# Editing a minibinder against mannose-6-phosphate isomerase

The target is mannose-6-phosphate isomerase, of the cupin superfamily.

Target sequence: MTIDFKDHGKEPYVFNIEDATMKNKNFRTTIWTGEKLQVTLMTIPPGDDIGLEVHKGIDQFLRVESGKGLCQMGPSEDNLNFEKEVNAEDVILVPADTWHNVTTLGEEPLKIYSIYAGPDHKPGTVHKTHEDAENDPDEQ

Starting binder: EKKEKKFLKKVEKFIKRVKLLLARLKRYAKNNKSFSPEQFEKFIERNLRRVRKQRKKIKKEFKNSEKGKKLLKELKKLMKEFAKLLKEVKKLKQ

The two are predicted to dock like this:
Amino acid sequence: MTIDFKDHGKEPYVFNIEDATMKNKNFRTTIWTGEKLQVTLMTIPPGDDIGLEVHKGIDQFLRVESGKGLCQMGPSEDNLNFEKEVNAEDVILVPADTWHNVTTLGEEPLKIYSIYAGPDHKPGTVHKTHEDAENDPDEQ
Amino acid sequence: EKKEKKFLKKVEKFIKRVKLLLARLKRYAKNNKSFSPEQFEKFIERNLRRVRKQRKKIKKEFKNSEKGKKLLKELKKLMKEFAKLLKEVKKLKQ
Repeated sequence: MTIDFKDHGKEPYVFNIEDATMKNKNFRTTIWTGEKLQVTLMTIPPGDDIGLEVHKGIDQFLRVESGKGLCQMGPSEDNLNFEKEVNAEDVILVPADTWHNVTTLGEEPLKIYSIYAGPDHKPGTVHKTHEDAENDPDEQ
Repeated sequence: EKKEKKFLKKVEKFIKRVKLLLARLKRYAKNNKSFSPEQFEKFIERNLRRVRKQRKKIKKEFKNSEKGKKLLKELKKLMKEFAKLLKEVKKLKQ
């Protein structure tokens, strides 16, 4: 089965999220944006990270499908007082208004999917690289 | 002017966050043997490329801006810091 890597939001949609996450080649691919949640797929190469972020009023769920990561969270961008290594099948729960980052460890890409409790990125957003995300005028 | 302000503000955030990232990874590498010199080198190299790209863009588009000139100095300083750190990490690989 071929995964169609576009935003299927507001339509009924069923797909294998493990397969999609493993096959995703982009730093970020938005696969489904609805009224109350948004699903993205991420591939973070060795030597890279998601980027330090905070999401106002939005809880975030991340699932590691492959690779290793260092998860850091905290009350401010210069105080990430929570730190834990994460592996395949681990879940990361980021409370609303919490600064966080995930850094790829090891020689394999970190492959994750994320569910935001409310749309966080513009529907259909795709970032081929971390740099593209940093340069995106629609991103904070 | 509005476009310039927005871009340069993003570069300021970028500089701050890259400094914080590398400081945190440096501390982590000191305390965790599973974080190899090769992994740390990759983070330094990737971020050095990101810094070089931002510097190039400011030079091309905002070289006459007072804020642009100030950020070029900060980025140049950051490039020197990363180059020094990269040299230190390469010593550890032998």

Every structure and binding effect here is computed rather than measured.

## Candidate 1

After R17H, Y28P and K53E, predicted affinity is far lower, and no reliable binding pose emerges. In the starting binder, Arg17 and Tyr28 on helix 1 reach target Glu77 and Glu85, while Lys53 on helix 2 pairs with target Glu131. Proline probably disrupts helix 1, and Glu53 would face a like charge.

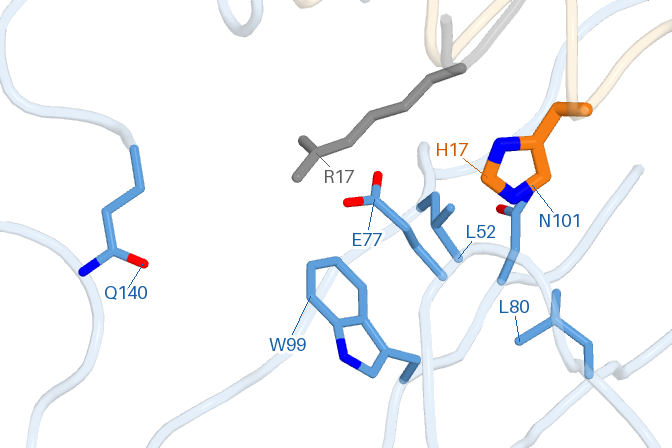
R17H overlaid on the earlier pose, with the old side chain gray, the new one orange, and target residues including Leu52, Glu77 and Trp99 blue. Each close-up shows one of several predicted models, with close polar atoms joined by dashes; only those that persist from model to model count as bonds in the text.

## Candidate 2

With E4M, S36R, F43V and R46V, the binder is predicted to bind more strongly than the starting design. Both valines rest against target Gly47, giving up their predecessors' contacts with target Asp48. Smaller side chains may suit this glycine-bearing loop. The pose shifts, and binder Arg27 gains a salt bridge to target Glu83. Binder Met4 and Arg36 make no lasting contact. All four edits carry forward into the new incumbent.

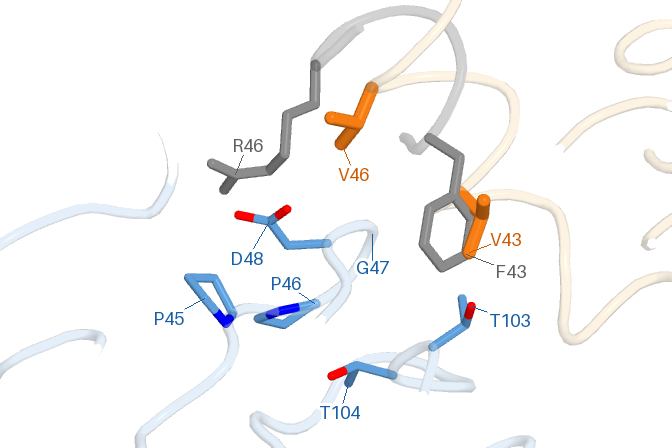
F43V and R46V beside target Pro45, Gly47, Asp48 and Thr103.

## Candidate 3

The K10I, R17K, Q39R, K42E variant's predicted grip is far looser than the incumbent's. No dependable pose remains. Isoleucine cannot reproduce binder Lys10's side-chain hydrogen bond to target Asn135, and Glu42 would put an acid near target Glu107. Either could contribute.

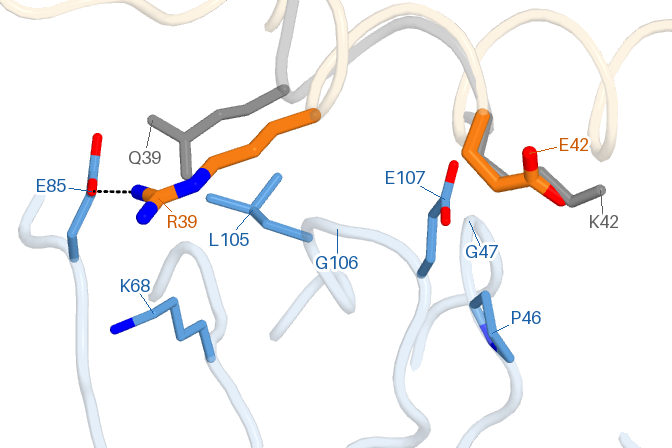
Q39R and K42E near target Pro46, Gly47, Gly106 and Glu107.

## Candidate 4

Carrying R17D, R24W and Q39S, the design is probably a much weaker binder than the incumbent, and its placement is uncertain. Binder Arg17 pairs with target Glu134, which aspartate should repel. Tryptophan may also be too bulky where binder Arg24 meets target Gln72 and Leu80.

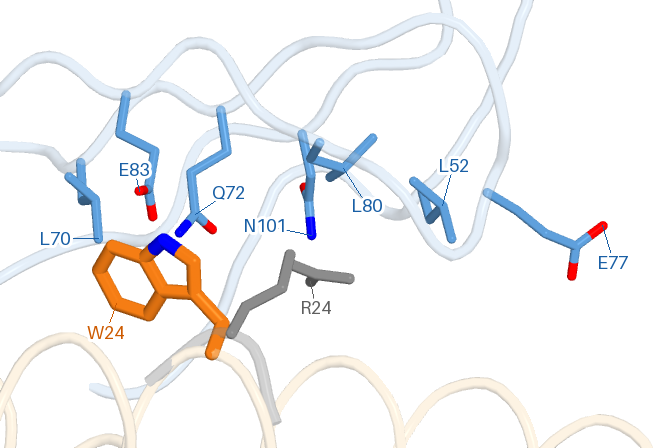
R24W overlaid on the earlier pose, near target Gln72 and Leu80.

## Candidate 5

Where Y28R, V46I and R50H are made, predicted affinity falls steeply, leaving no trustworthy pose. Binder Tyr28 lies against target Leu70 and hydrogen-bonds to Glu85, a fit that flexible arginine may not reproduce. Histidine, short and mostly neutral, is unlikely to keep binder Arg50's salt bridge to target Asp48.

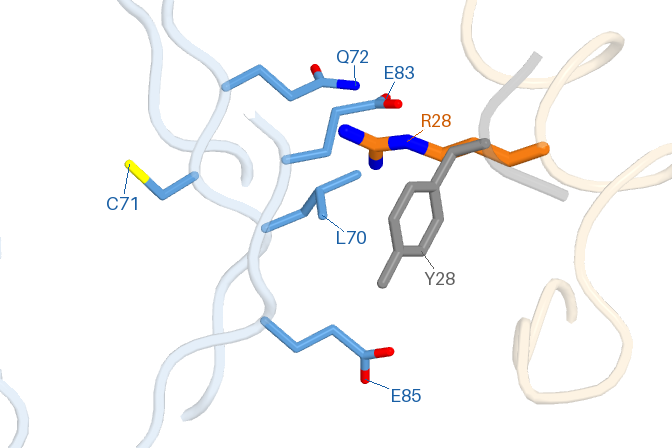
Y28R overlaid on the earlier pose, near target Leu70, Glu83 and Glu85.

## Candidate 6

After L20S, L21Q, Y28K and K53R, computed affinity is far lower. The complex cannot be placed reliably. Helix 1 loses its tyrosine and the leucines facing target Glu77, Asp78 and Thr103, so reduced hydrophobic burial is a plausible cause.

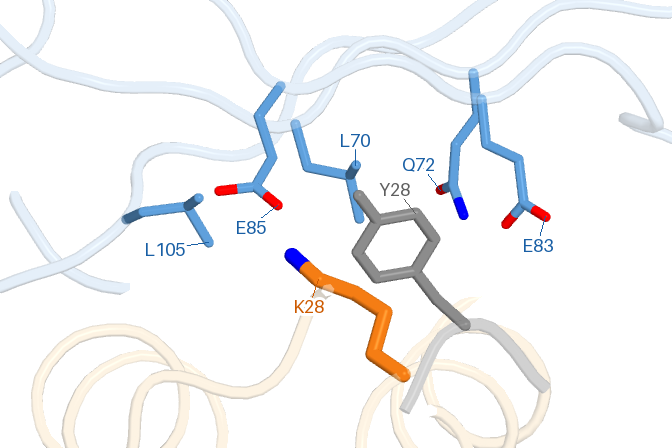
Y28K overlaid on the earlier pose, near target Leu70, Glu83 and Glu85.

## Candidate 7

With K10E and K16F, the binder is predicted to bind far more weakly than the incumbent, without a settled pose. Phenylalanine cannot keep binder Lys16's salt bridge to target Glu77, and Glu10 brings negative charge toward target Glu134. This acidic surface seems to favor positive partners.

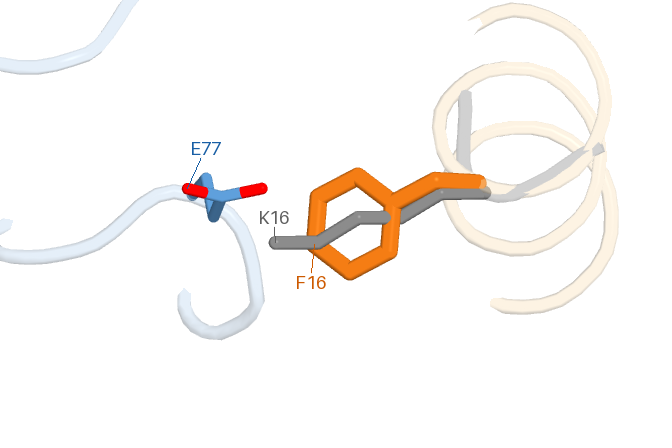
K16F overlaid on the earlier pose, beside target Glu77.

## Candidate 8

The K16H, R24H, R27T, N47F variant's modelled grip is much looser, and its pose is unresolved. Binder Lys16 and Arg27 form salt bridges with target Glu77 and Glu83, and Arg27 also bonds to target Leu80's backbone. The shorter replacements probably lack both the charge and the reach.

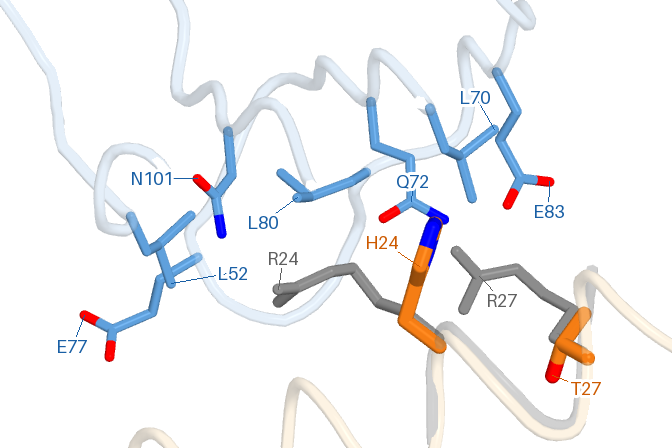
R24H and R27T overlaid on the earlier pose, near target Gln72, Leu80 and Glu83.

## Candidate 9

Carrying K10N, F35N, K42W and V46K, the design is probably a far weaker binder. No convincing pose appears. Asparagine replaces the binder's Phe35 ring, which rests on target Glu85 and Leu105, while the larger Trp42 and Lys46 may fit poorly against target Pro46 and Gly47.

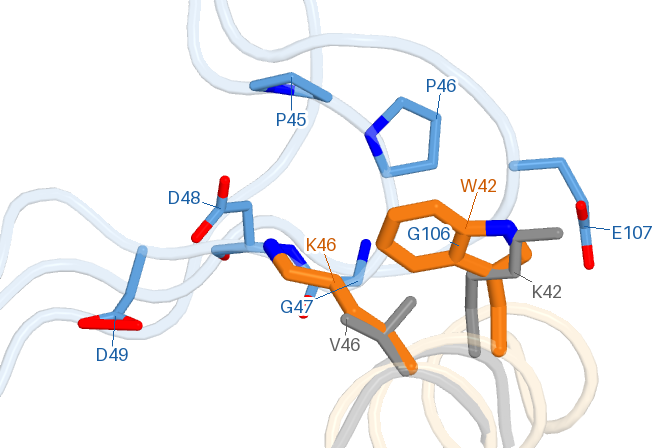
K42W and V46K overlaid on the earlier pose, near target Pro46 and Gly47.

## Candidate 10

Where K16N, R27S, Y28F and R50Y are made, predicted affinity drops sharply and the pose becomes unreliable. The edits remove the charges pairing with target Glu77, Glu83 and Asp48, along with the hydroxyl that bonds to target Glu85. With so much lost together, the hydroxyl's own worth stays unknown.

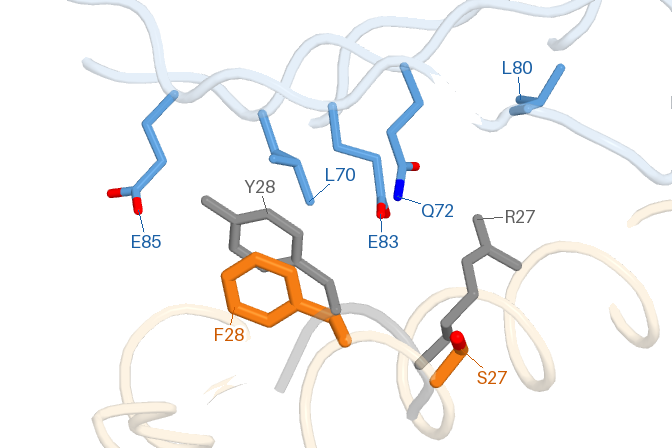
Y28F and R27S overlaid on the earlier pose, near target Leu80, Glu83 and Glu85.

## Candidate 11

After Q39E, K42N, V46T and N47Y, predicted affinity is about the same. Binder Glu39 pairs with target Lys68 but sits near the like-charged Glu85. Binder Asn42 hydrogen-bonds to target Gly106 and Glu107, Tyr47 bonds to target Asp49, and Thr46 stays against target Gly47. Binder Phe35 loses its contacts, so gains and losses may cancel. The incumbent stays.

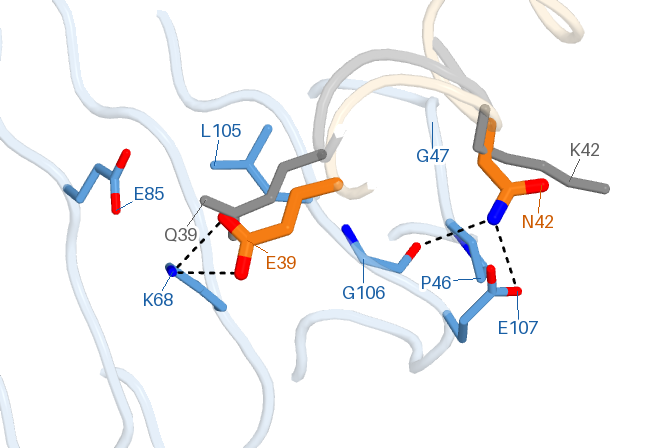
K42N and Q39E near target Lys68, Glu85, Gly106 and Glu107.

## Candidate 12

With K10R and R24M, the binder is predicted to bind more strongly than the incumbent. Binder Arg10 keeps the hydrogen bond to target Asn135 and adds contact with Glu134. Binder Met24 gives up a hydrogen bond to target Gln72 and settles against Leu70 and Glu83, where a flexible nonpolar chain may fit well. Binder Arg17 also gains a salt bridge to target Asp49. Both edits are kept.

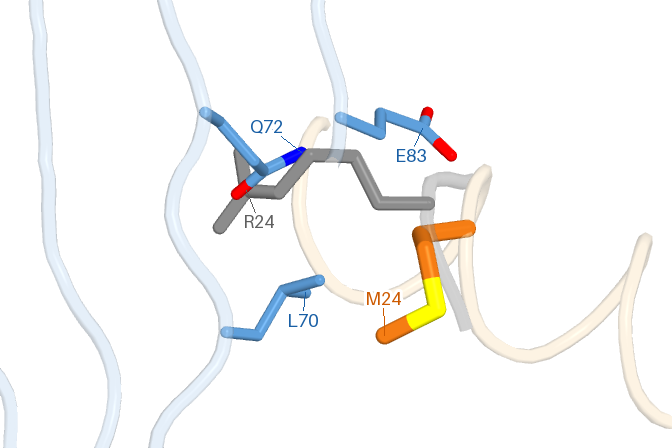
R24M near target Leu70, Gln72 and Glu83, with the old binder overlaid on the new pose.

## Candidate 13

The K16N, M24I, Y28I, R50G variant's predicted grip is far looser. Binder Ile24 preserves methionine's contacts, so the other edits are likelier causes. Binder Asn16 only grazes target Glu77, Ile28 lets go of target Glu85, and Gly50 forfeits the salt bridges to target Asp48 and Asp49.

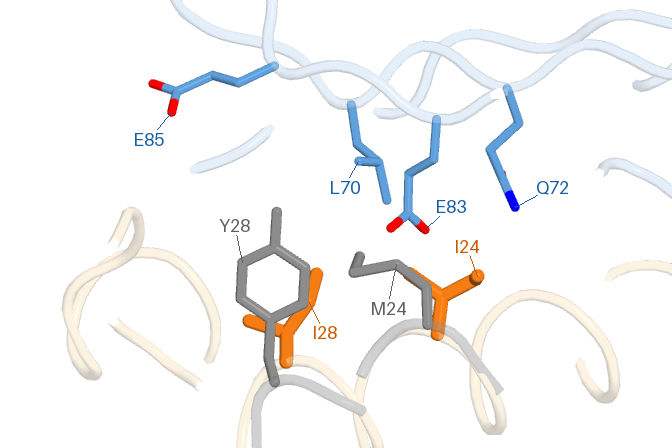
M24I and Y28I near target Leu70, Glu83 and Glu85.

## Candidate 14

Carrying R17L and Q39L, the design is probably a weaker binder than the incumbent. Binder Leu39 keeps glutamine's contact with target Lys68 and its backbone bond to Gly106. Binder Leu17 loses the salt bridges to target Asp49 and Glu134 and merely brushes Leu52, making it the likelier cause.

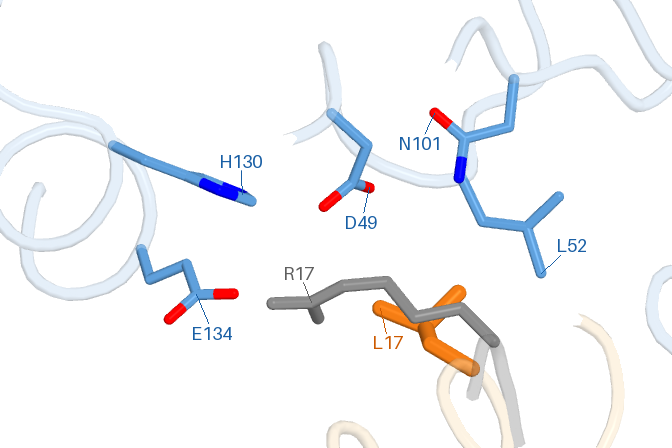
R17L near target Asp49, Leu52 and Glu134.

## Candidate 15

Where L20F, Q39T and Q54R are made, predicted affinity climbs. Binder Phe20 keeps the backbone hydrogen bond to target Gln72 and spreads across Asp78, Asn79 and Leu80, suggesting that a broad ring suits this loop. Binder Thr39 trades target Lys68 for Leu105, Arg54 only skims target Glu134, and Lys16 gains a salt bridge to target Asp78. All three edits carry forward.

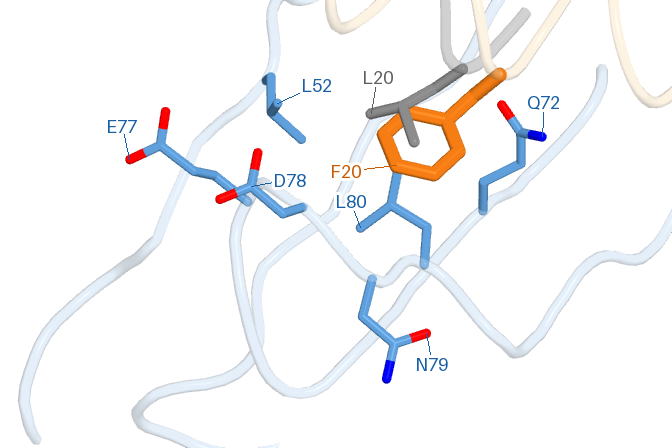
L20F beside target Gln72, Asp78, Asn79 and Leu80.

## Candidate 16

After F20L and K42W, predicted affinity is far lower. Binder Leu20 makes only glancing contact with target Leu52 and Glu77, and Trp42 moves from target Pro46 toward Gly106 and Glu107. Binder Lys16 loses its bridge to target Asp78, and Arg50 its bond to target Gly47. Earlier incumbents tolerate Leu20, so tryptophan may share the blame.

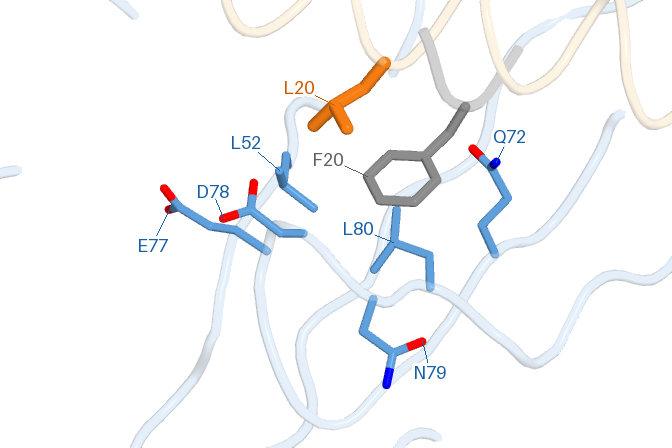
F20L near target Leu52, Glu77, Asp78 and Leu80.

## The best design

Candidate 15 is the best overall, with a confidently modelled interface and far stronger predicted binding than the start. It carries E4M, K10R, L20F, R24M, S36R, Q39T, F43V, R46V and Q54R.

Final binder: EKKMKKFLKRVEKFIKRVKFLLAMLKRYAKNNKSFRPETFEKVIEVNLRRVRKRRKKIKKEFKNSEKGKKLLKELKKLMKEFAKLLKEVKKLKQ

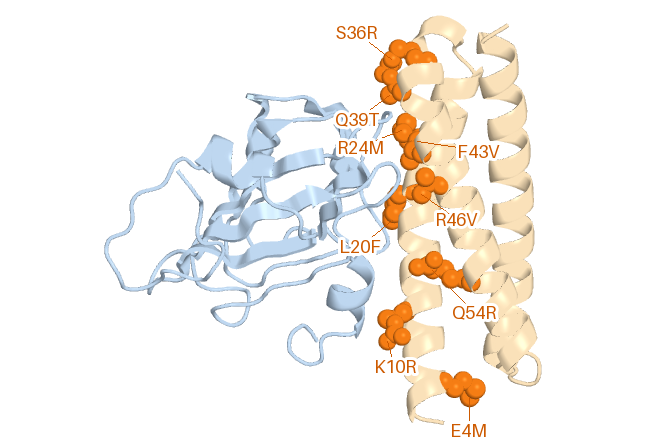
The final complex, with the target pale blue, the binder pale orange, and side chains that differ from the start as orange spheres.

## What the target wants

The predictions favor long, positive binder side chains facing the target's acids: Lys16 at Glu77 and Asp78, Arg17 at Asp49 and Glu134, Arg27 at Glu83, Arg36 at Glu85, and Arg50 at Asp48 and Asp49. Binder Arg10 adds a hydrogen bond to target Asn135.

Helix 1 also supplies packing. The favored binder residues are aromatic Phe20 on the target's Asp78–Leu80 loop, nonpolar Leu21 at target Thr103, flexible Met24 at target Leu70, and Tyr28 bonding to target Glu85. On helix 2, compact Val43 and Val46 suit target Gly47, while Thr39 and Phe40 cover target Leu105 and Thr39's backbone bonds to target Gly106.

The predictions disfavor replacing binder Lys16, Arg17, Arg27, Tyr28 or Arg50, putting acids at binder positions 10 or 17, and putting tryptophan at 24 or 42. Every candidate combines edits, so these preferences are inferences rather than isolated effects.